User: Here are the sequences of a Fur family transcriptional regulator from Paenibacillus, possibly just one domain, and a minibinder designed against it.

Target: MNTADSIGKIKRLLAEQGYKLTPQREVTLQVLMDHKEDHLSAEEVYMLVKNRFPDIGLATVYRTLELLVELKVIVKVIFKDGVAHYDWRSEDNNHLSHRLVCSRCGHLHKISEDWLLEMEEKLYQEYGFRVLDHRLDFIGQYLVCQRGGHCQRECKEVS

Starting binder: GLTRREFRRLVRDAIRRALAALDPNDGYMTDEEFLRFLDAAARARGLDPRDARRDFRAFVRYDLSSQ

Here is the predicted structure of the unmutated complex.
Amino acid sequence: MNTADSIGKIKRLLAEQGYKLTPQREVTLQVLMDHKEDHLSAEEVYMLVKNRFPDIGLATVYRTLELLVELKVIVKVIFKDGVAHYDWRSEDNNHLSHRLVCSRCGHLHKISEDWLLEMEEKLYQEYGFRVLDHRLDFIGQYLVCQRGGHCQRECKEVS
Amino acid sequence: GLTRREFRRLVRDAIRRALAALDPNDGYMTDEEFLRFLDAAARARGLDPRDARRDFRAFVRYDLSSQ
């Protein structure tokens, strides 16, 4: 799916909730799309957006990020240092992928299997609670990173 | 100047204040407009608003100059 198709879809999602895809919101989306392999902080997004929209203020960027989280386009991940980062939501539109986040090197690994499906079924059967969405992120360290080294994206499995 | 941690806390407070005032539908705020919320956050913390603005402008200028 190219960038124009993705922006068109997001514009429709915004309109369904009564919001507009303003020029600054479109630039913010473009920055996120150009860095979809990164999990940018709000400050990093703001700096990149200012390159194309010099007058934009920090609060406006934050508001756009909040809207995109509400629309389930992106997900907010908070590291142990309290700094929020933003990542694209799984292309599996029905649920959010589980994530491993290394607190040392910042490597993010998305787990394709949804380990909470059985738990959701149990909540429905035992409590009559229908889960509409869930989020499960693990903040930790790969064993190769624990001694202060960087894993260079080779943290696959540790025996 | 402020430590990096205190600066982040200050900016976060200013953002919280600004978001409370921003029109949720189509609101837009420039950095110039944001400065008044930075002032309010600085005053609430017993900080000089002029120092807070200087640190914020340095933050913006540093990243823009590195592009």
């Amino acid at each position: 799916m190219n960038t124009a198709d993705s922006i068109g879809k997001i514009k429709r999602l915004l309109a369904e909730q009564g919001y507009k895809l303003t020029p600054q919101r479109e630039v913010t989306l473009q920055v996120l799309m150009d860095h979809k392999e990164d999990h940018l902080s709000a400050e990093e997004v703001y700096m990149l957006v200012k390159n194309r929209f010099p007058d934009i203020g920090l609060a406006t960027v934050y508001r756009t990020l909040e809207l995109l989280v509400e629309l389930k386009v992106i997900v907010k991940v908070i590291f142990k240092d309290g700094v929020a980062h933003y990542d694209w939501r799984s292309e599996d539109n029905n649920h959010l992928s589980h994530r491993l986040v290394c607190s040392r090197c910042g490597h993010l690994h998305k787990i394709s299997e949804d380990w909470l499906l059985e738990m959701e079924e149990k909540l429905y059967q035992e409590y009559g609670f229908r889960v509409l969405d869930h989020r499960l992120d693990f903040i930790g360290q790969y064993l190769v990173c624990q001694r202060g080294g960087h894993c260079q994206r080779e943290c696959k499995e540790v025996s | 100047g402020l430590t990096r941690r205190e600066f982040r806390r200050l900016v976060r407070d200013a953002i919280r204040r600004a978001l409370a005032a921003l029109d949720p539908n189509d609101g837009y705020m420039t950095d110039e407009e944001f400065l008044r919320f930075l002032d309010a956050a600085a005053r609430a913390r017993g900080l000089d608003p002029r120092d807070a603005r200087r640190d914020f402008r340095a933050f913006v200028r540093y990243d823009l100059s590195s592009q």

Where is the site?

Model: It is a mostly helical surface of the target, including the stretches from Glu43 to Lys50 and Leu58 to Glu66, with neighbouring loops and a little strand. However plausible they seem, all structures and binding effects here are computed, not measured. Each variant is compared with the template, the best design so far. Initially that is the starting binder, which the model cannot place reliably on the target.

User: Will the target be bound less tightly after L22K + D31E?

Model: Yes, less tightly, the model predicts. A loop leucine becomes charged and an acid in the binder's second helix grows longer. Neither design docks convincingly, so contacts offer no explanation.

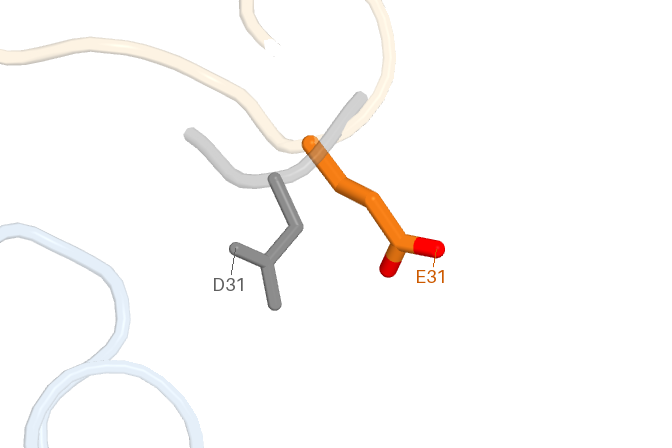
D31E, with the old binder laid onto the new pose, has no target residue near enough to draw; close-ups show old side chains in gray, new ones in orange and target residues in blue. Dashes in these pictures mark polar contacts in a single prediction; only those that persist from model to model count as bonds in the text.

User: In the model, does I15S + D63A tighten or loosen the complex?

Model: Neither; it is about unchanged. Ser15, in the binder's first helix, now rests on the target's Ala59, and Ala63, in its tail, on the target's Tyr46 and Met47. These small side chains bring no clear advantage, and the template stays.

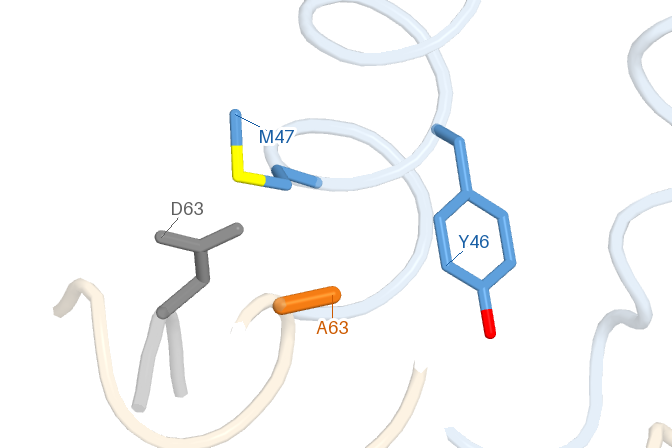
D63A beside the target's Tyr46 and Met47.

User: Is I15V + F34K expected to keep, gain or lose binding?

Model: It is likely to lose binding. The first helix gets a smaller side chain, and the second trades an aromatic ring for a charge. That might weaken the binder's own packing, but there is no dependable pose to judge from.

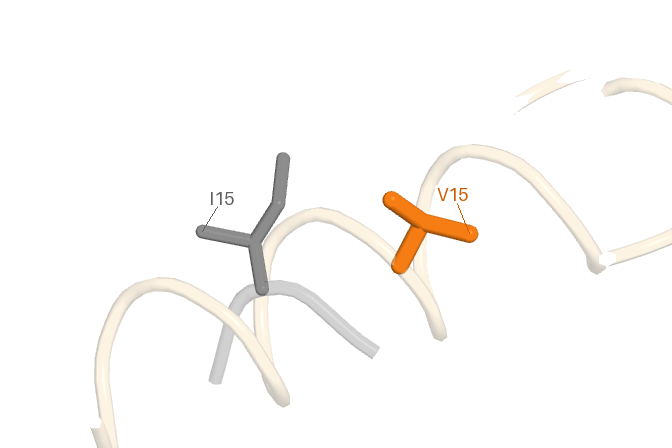
I15V, with the old binder laid onto the new pose and no target residue within drawing range.

User: How does F56K + D63Y affect recognition of the target?

Model: Predicted recognition suffers. The binder's third helix swaps a ring for lysine, and its tail swaps an acid for a ring. Placement remains uncertain, leaving the cause open.

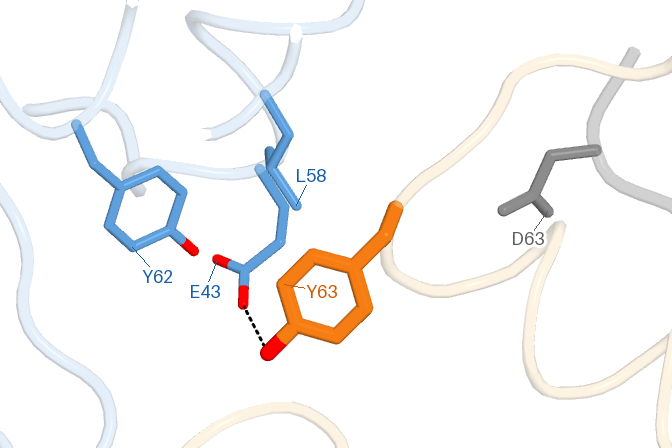
D63Y near the target's Glu43, Leu58 and Tyr62, with the old binder laid onto the new pose.

User: In what direction, if any, would R12T + L19W move binding?

Model: Predicted binding stays put. Removing a charge and adding a large ring in the first helix still leaves the binder without a settled position.

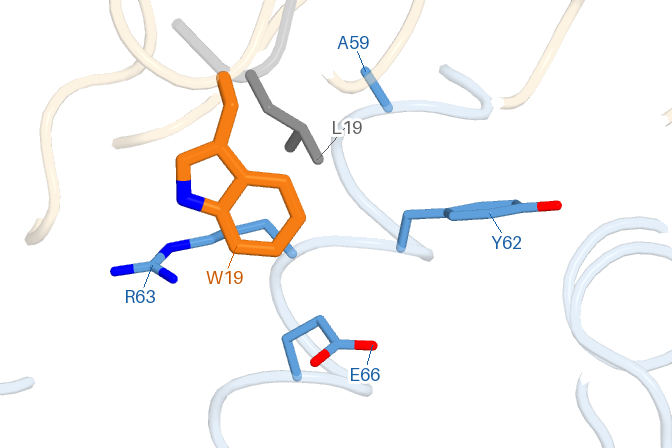
L19W with the target's Ala59, Tyr62, Arg63 and Glu66.

User: Will the target be held less tightly after Q67E?

Model: No, about equally tightly in the model. The binder's last residue turns from amide to acid, and the docking is as uncertain as before.

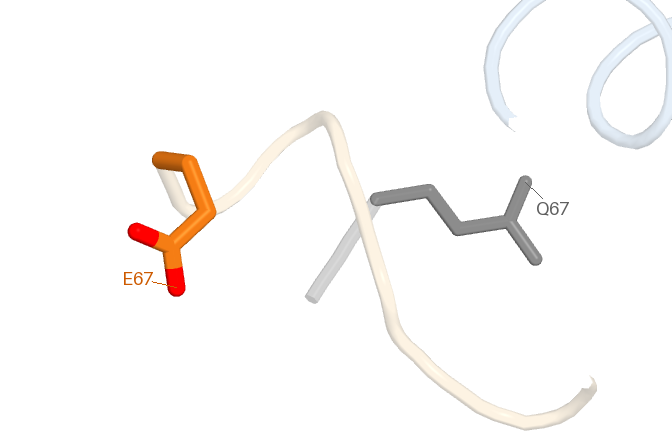
Q67E, with the old binder laid onto the new pose and no target residue close enough to show.

User: Does D31S + F34Y tighten or loosen the modelled complex?

Model: It loosens the modelled complex. The second helix loses a charge, and its ring gains a hydroxyl. With no trustworthy pose, the loss cannot be traced to either.

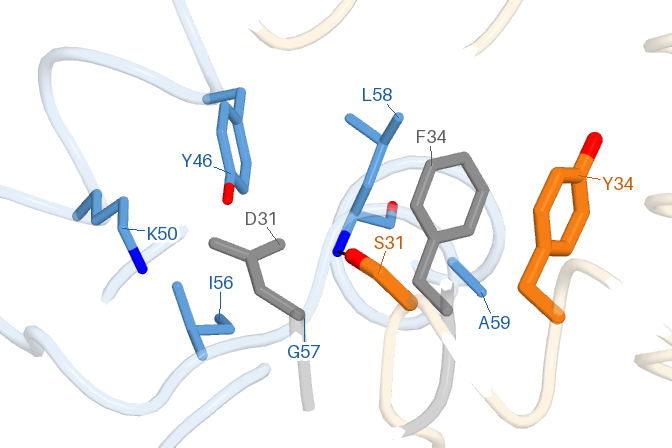
D31S + F34Y with the target's Tyr46, Lys50 and Ile56 through Ala59.

User: Should L19F keep, gain or lose binding?

Model: It is likely to keep it at much the same level. As with tryptophan, a ring at this first-helix position fails to give the binder a definite place on the target.

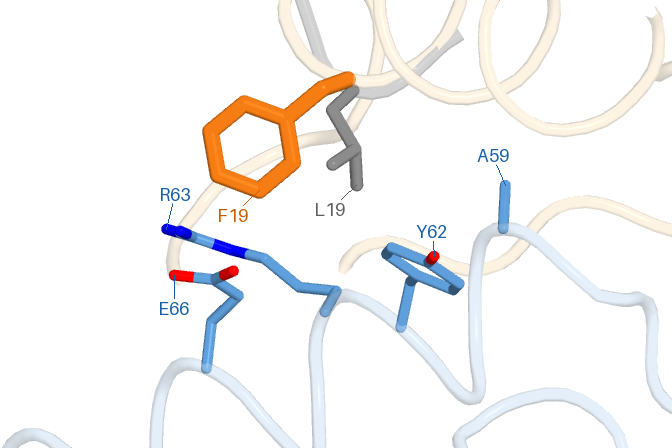
L19F with the target's Ala59, Tyr62, Arg63 and Glu66.

User: What does D31S + F34A do to recognition?

Model: Recognition is predicted to suffer. Both second-helix side chains shrink, and the pose stays unresolved. Each variant replacing the binder's Phe34 has fared worse so far, though always alongside another mutation.

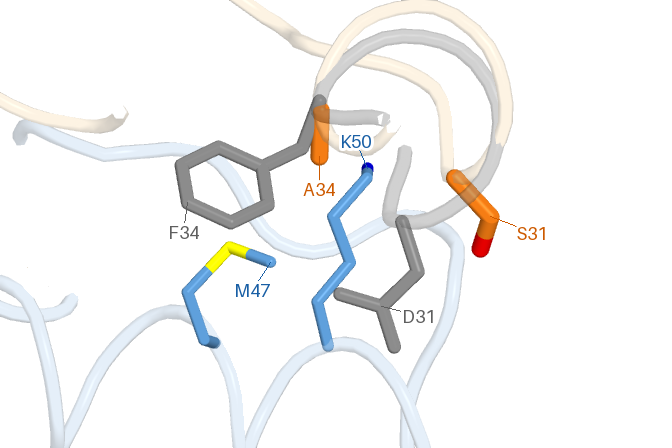
D31S + F34A near the target's Met47 and Lys50, with the old binder laid onto the new pose.

User: Which way, if any, would I15L + L22M move binding?

Model: Sharply upward, by prediction, and this becomes the template. The binder now docks in a defined way. Its Leu15, in the first helix, lies against the target's Leu58, Ala59 and Tyr62, while its loop residue Met22 also meets Ala59.

Leucine branches farther from the backbone than isoleucine and suits helices well, and methionine is flexible. Both may fit this nonpolar patch better, but their contributions cannot be separated.

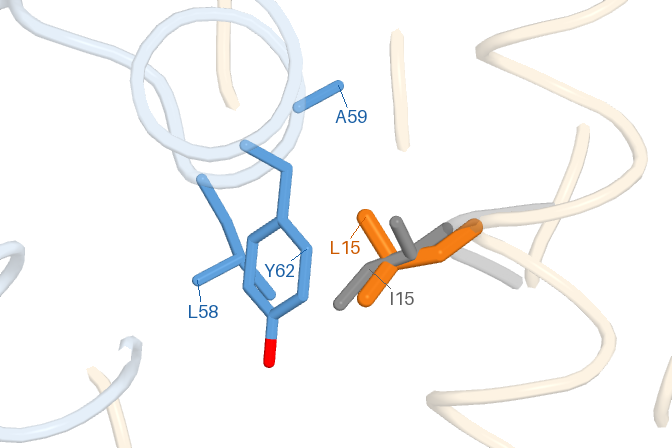
I15L against the target's Leu58, Ala59 and Tyr62.

User: Will the target be bound less tightly after A20R + M29I?

Model: Yes, far less tightly, according to the model. The binder's first-helix Ala20 grazes the target's Arg63, whereas Arg20 makes no lasting contact, perhaps through charge repulsion. In the binder's loop, Ile29 keeps the backbone hydrogen bond to the target's Thr60 but loses methionine's packing on Ala59. New contacts from binder Tyr28 to target Thr60 and binder Val60 to target Lys50 do not compensate.

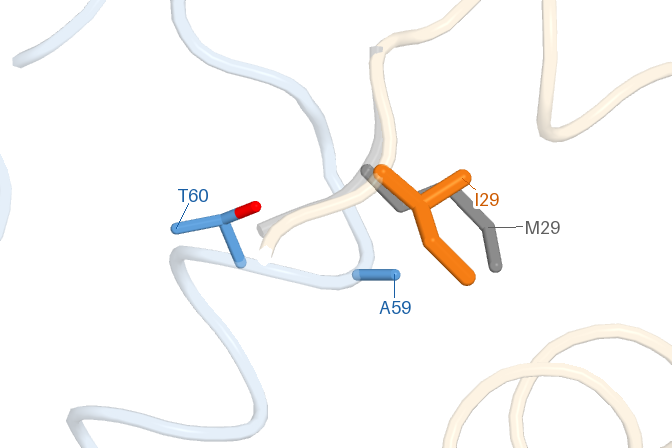
M29I beside the target's Ala59 and Thr60.

User: In the model, does V11M + L15D tighten or loosen the complex?

Model: It loosens the complex, and the binder sits differently. In its first helix, Val11 only brushes the target's Leu58, while Met11 lies on Ala59 and Tyr62. Asp15 leaves leucine's nonpolar patch, forming a salt bridge with the target's Arg25 and touching Arg63. A charge probably suits that patch poorly.

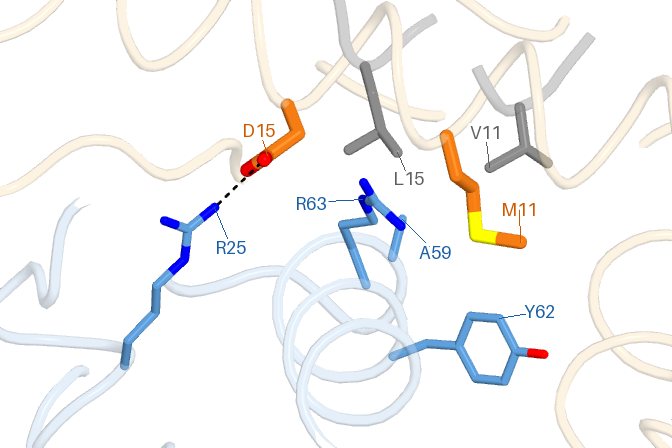
L15D + V11M with the target's Arg25, Ala59, Tyr62 and Arg63, the old binder laid onto the new pose.

User: Is A20Y + D31T expected to keep, gain or lose binding?

Model: It is likely to lose a great deal, along with any reliable pose. In the template, the binder's Asp31 hydrogen-bonds to the target's Tyr46 and Leu58 backbone and rests on Gly57. Branched threonine may fit that spot badly, or tyrosine may crowd the target's Arg63 where alanine just reaches it.

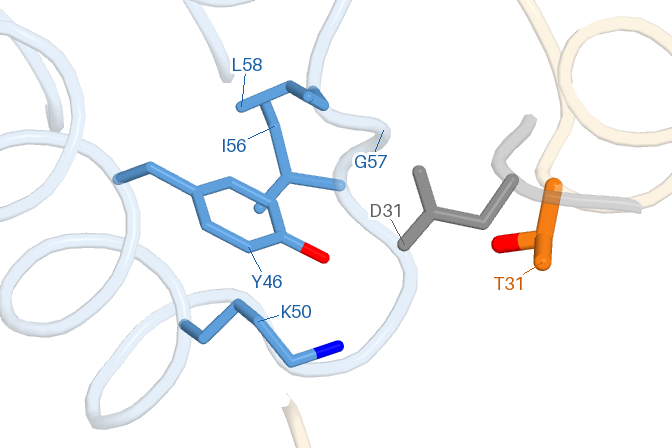
D31T with the target's Tyr46, Lys50 and Ile56 through Leu58, the variant laid onto the earlier design's pose.

User: Help me understand how M22Q + F34L affects recognition.

Model: Predicted recognition suffers badly, and the binder no longer docks clearly. Its Met22 covers the target's Ala59, a job that polar glutamine may do poorly. Its Phe34 only skims Ala59, so leucine there might instead disturb the binder's own fold. Either could be responsible.

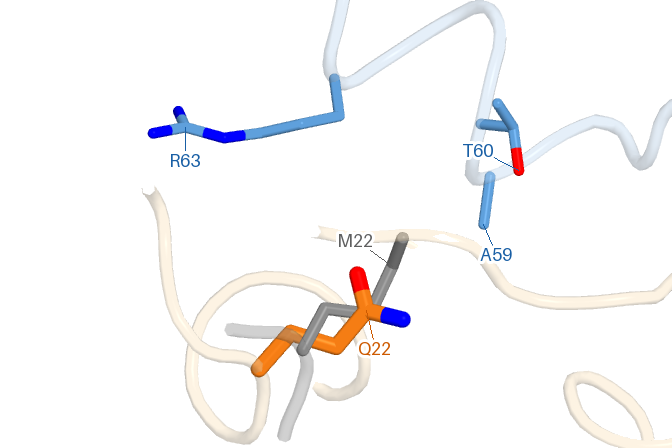
M22Q near the target's Ala59, Thr60 and Arg63.

User: In what direction, if any, would V11L + D63G move binding?

Model: Upward in the prediction, making this the template. The binder's Leu11 presses on the target's Leu58, which the shorter valine hardly reaches. In the tail, Asp63 has no persistent partner, while Gly63 lightly touches the target's Met47.

The binder's Leu64 shifts from target Met47 to Glu43, and its Arg8 gains contact with target Val83. Fuller nonpolar packing, a more flexible tail or both could explain the gain.

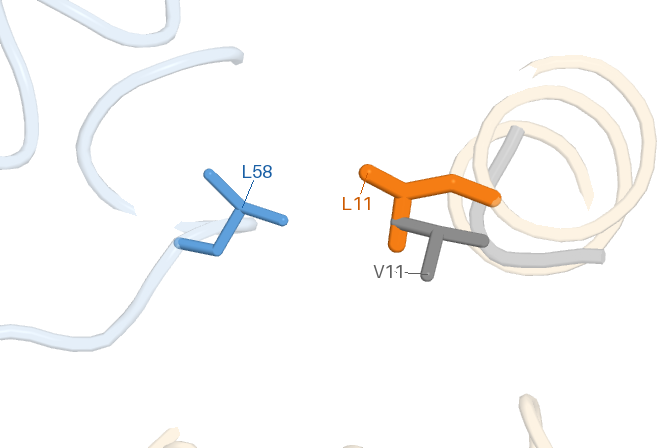
V11L beside the target's Leu58.

User: Will the target be bound less tightly after M29Y?

Model: Yes, the modelled grip weakens. The binder's Met29 lies on the target's Ala59 and makes a backbone hydrogen bond to Thr60. Tyr29 loses both and only grazes Gly57 and Thr60, despite added contacts from binder Met22 to target Arg63 and binder Tyr28 to Thr60. Since isoleucine also misses Ala59, this loop position seems to suit a slim, flexible chain.

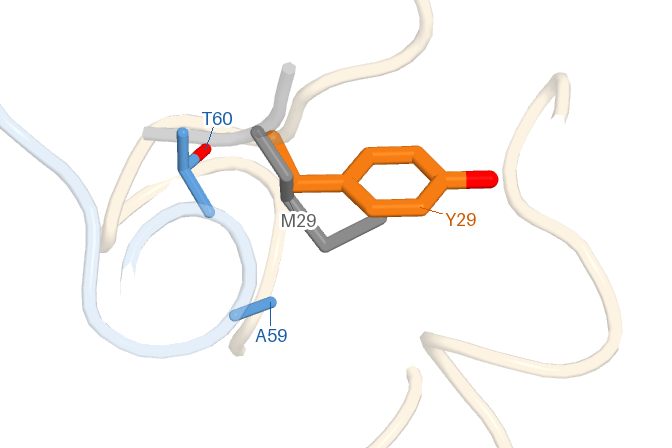
M29Y with the target's Ala59 and Thr60.

User: Does D31E, on its own, tighten or loosen the modelled complex?

Model: Neither; the predicted strength is about the same, so the template stays. The binder's Glu31 keeps the hydrogen bond to the target's Tyr46, trading aspartate's Gly57 and Leu58 contacts for a salt bridge with Lys50 and a backbone-to-backbone bond with Asp55.

Other contacts shuffle too: the binder's Leu19 reaches the target's Ala59 as Met29 leaves it, and the binder's Phe59 comes off the target's Leu58. Gains and losses appear to cancel.

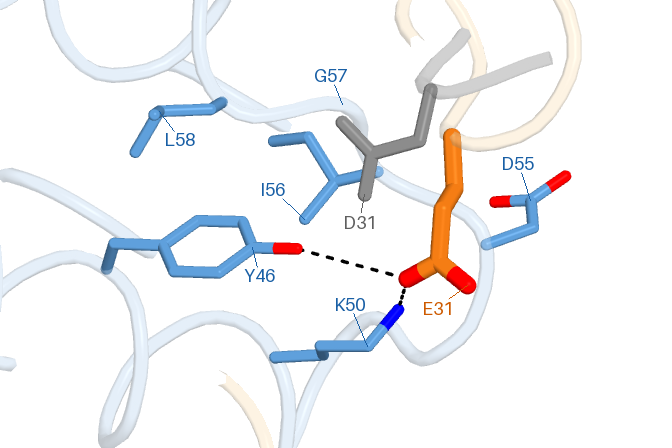
D31E with the target's Tyr46, Lys50 and Asp55 through Leu58.

User: Is D31N expected to keep, gain or lose binding?

Model: It is likely to gain binding, and it becomes the template. Like aspartate, the binder's Asn31 hydrogen-bonds to the target's Tyr46 and Leu58 backbone and rests on Gly57. Elsewhere, binder Met22 adds contact with target Arg63, while binder Asn25 loses a backbone bond to target Arg25.

These contacts do not clearly explain the gain. A neutral amide may make the same bonds at a lower cost of shedding water.

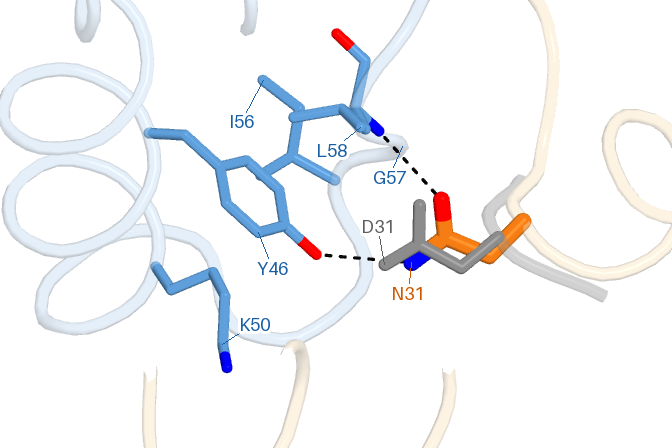
D31N with the target's Tyr46, Lys50 and Ile56 through Leu58.

User: Which design is best overall?

Model: The one combining V11L + I15L + L22M + D31N + D63G. It is predicted to bind far better than the start, with a confidently modelled interface.

Final binder: GLTRREFRRLLRDALRRALAAMDPNDGYMTNEEFLRFLDAAARARGLDPRDARRDFRAFVRYGLSSQ

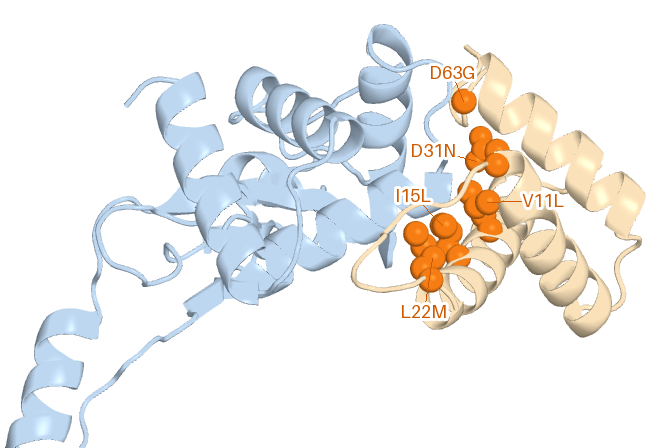
The whole final complex, with the target pale blue, the binder pale orange and side chains that differ from the start as orange spheres.

User: What does this target want from a binder?

Model: The predictions favor nonpolar cover for the target's Leu58, Ala59, Tyr62 and neighbouring Arg63, supplied by the binder's leucines at 11, 15 and 19 and flexible methionines at 22 and 29. At binder position 31 they favor a short, neutral amide that bonds to the target's Tyr46 and Leu58 backbone.

Around that core, the binder's Phe59 lies on the target's Glu43, Tyr46 and Leu58, and its Arg8 forms a salt bridge with Glu43, though neither is varied here.

The clearest thing to avoid is tyrosine at binder position 29. From paired mutations only, the predictions also caution against a charge at 15, polar or charged residues at 22, bulk at 20, isoleucine at 29, serine or threonine at 31, and replacing Phe34. A new salt bridge is no guarantee of better predicted binding when nonpolar packing is lost with it.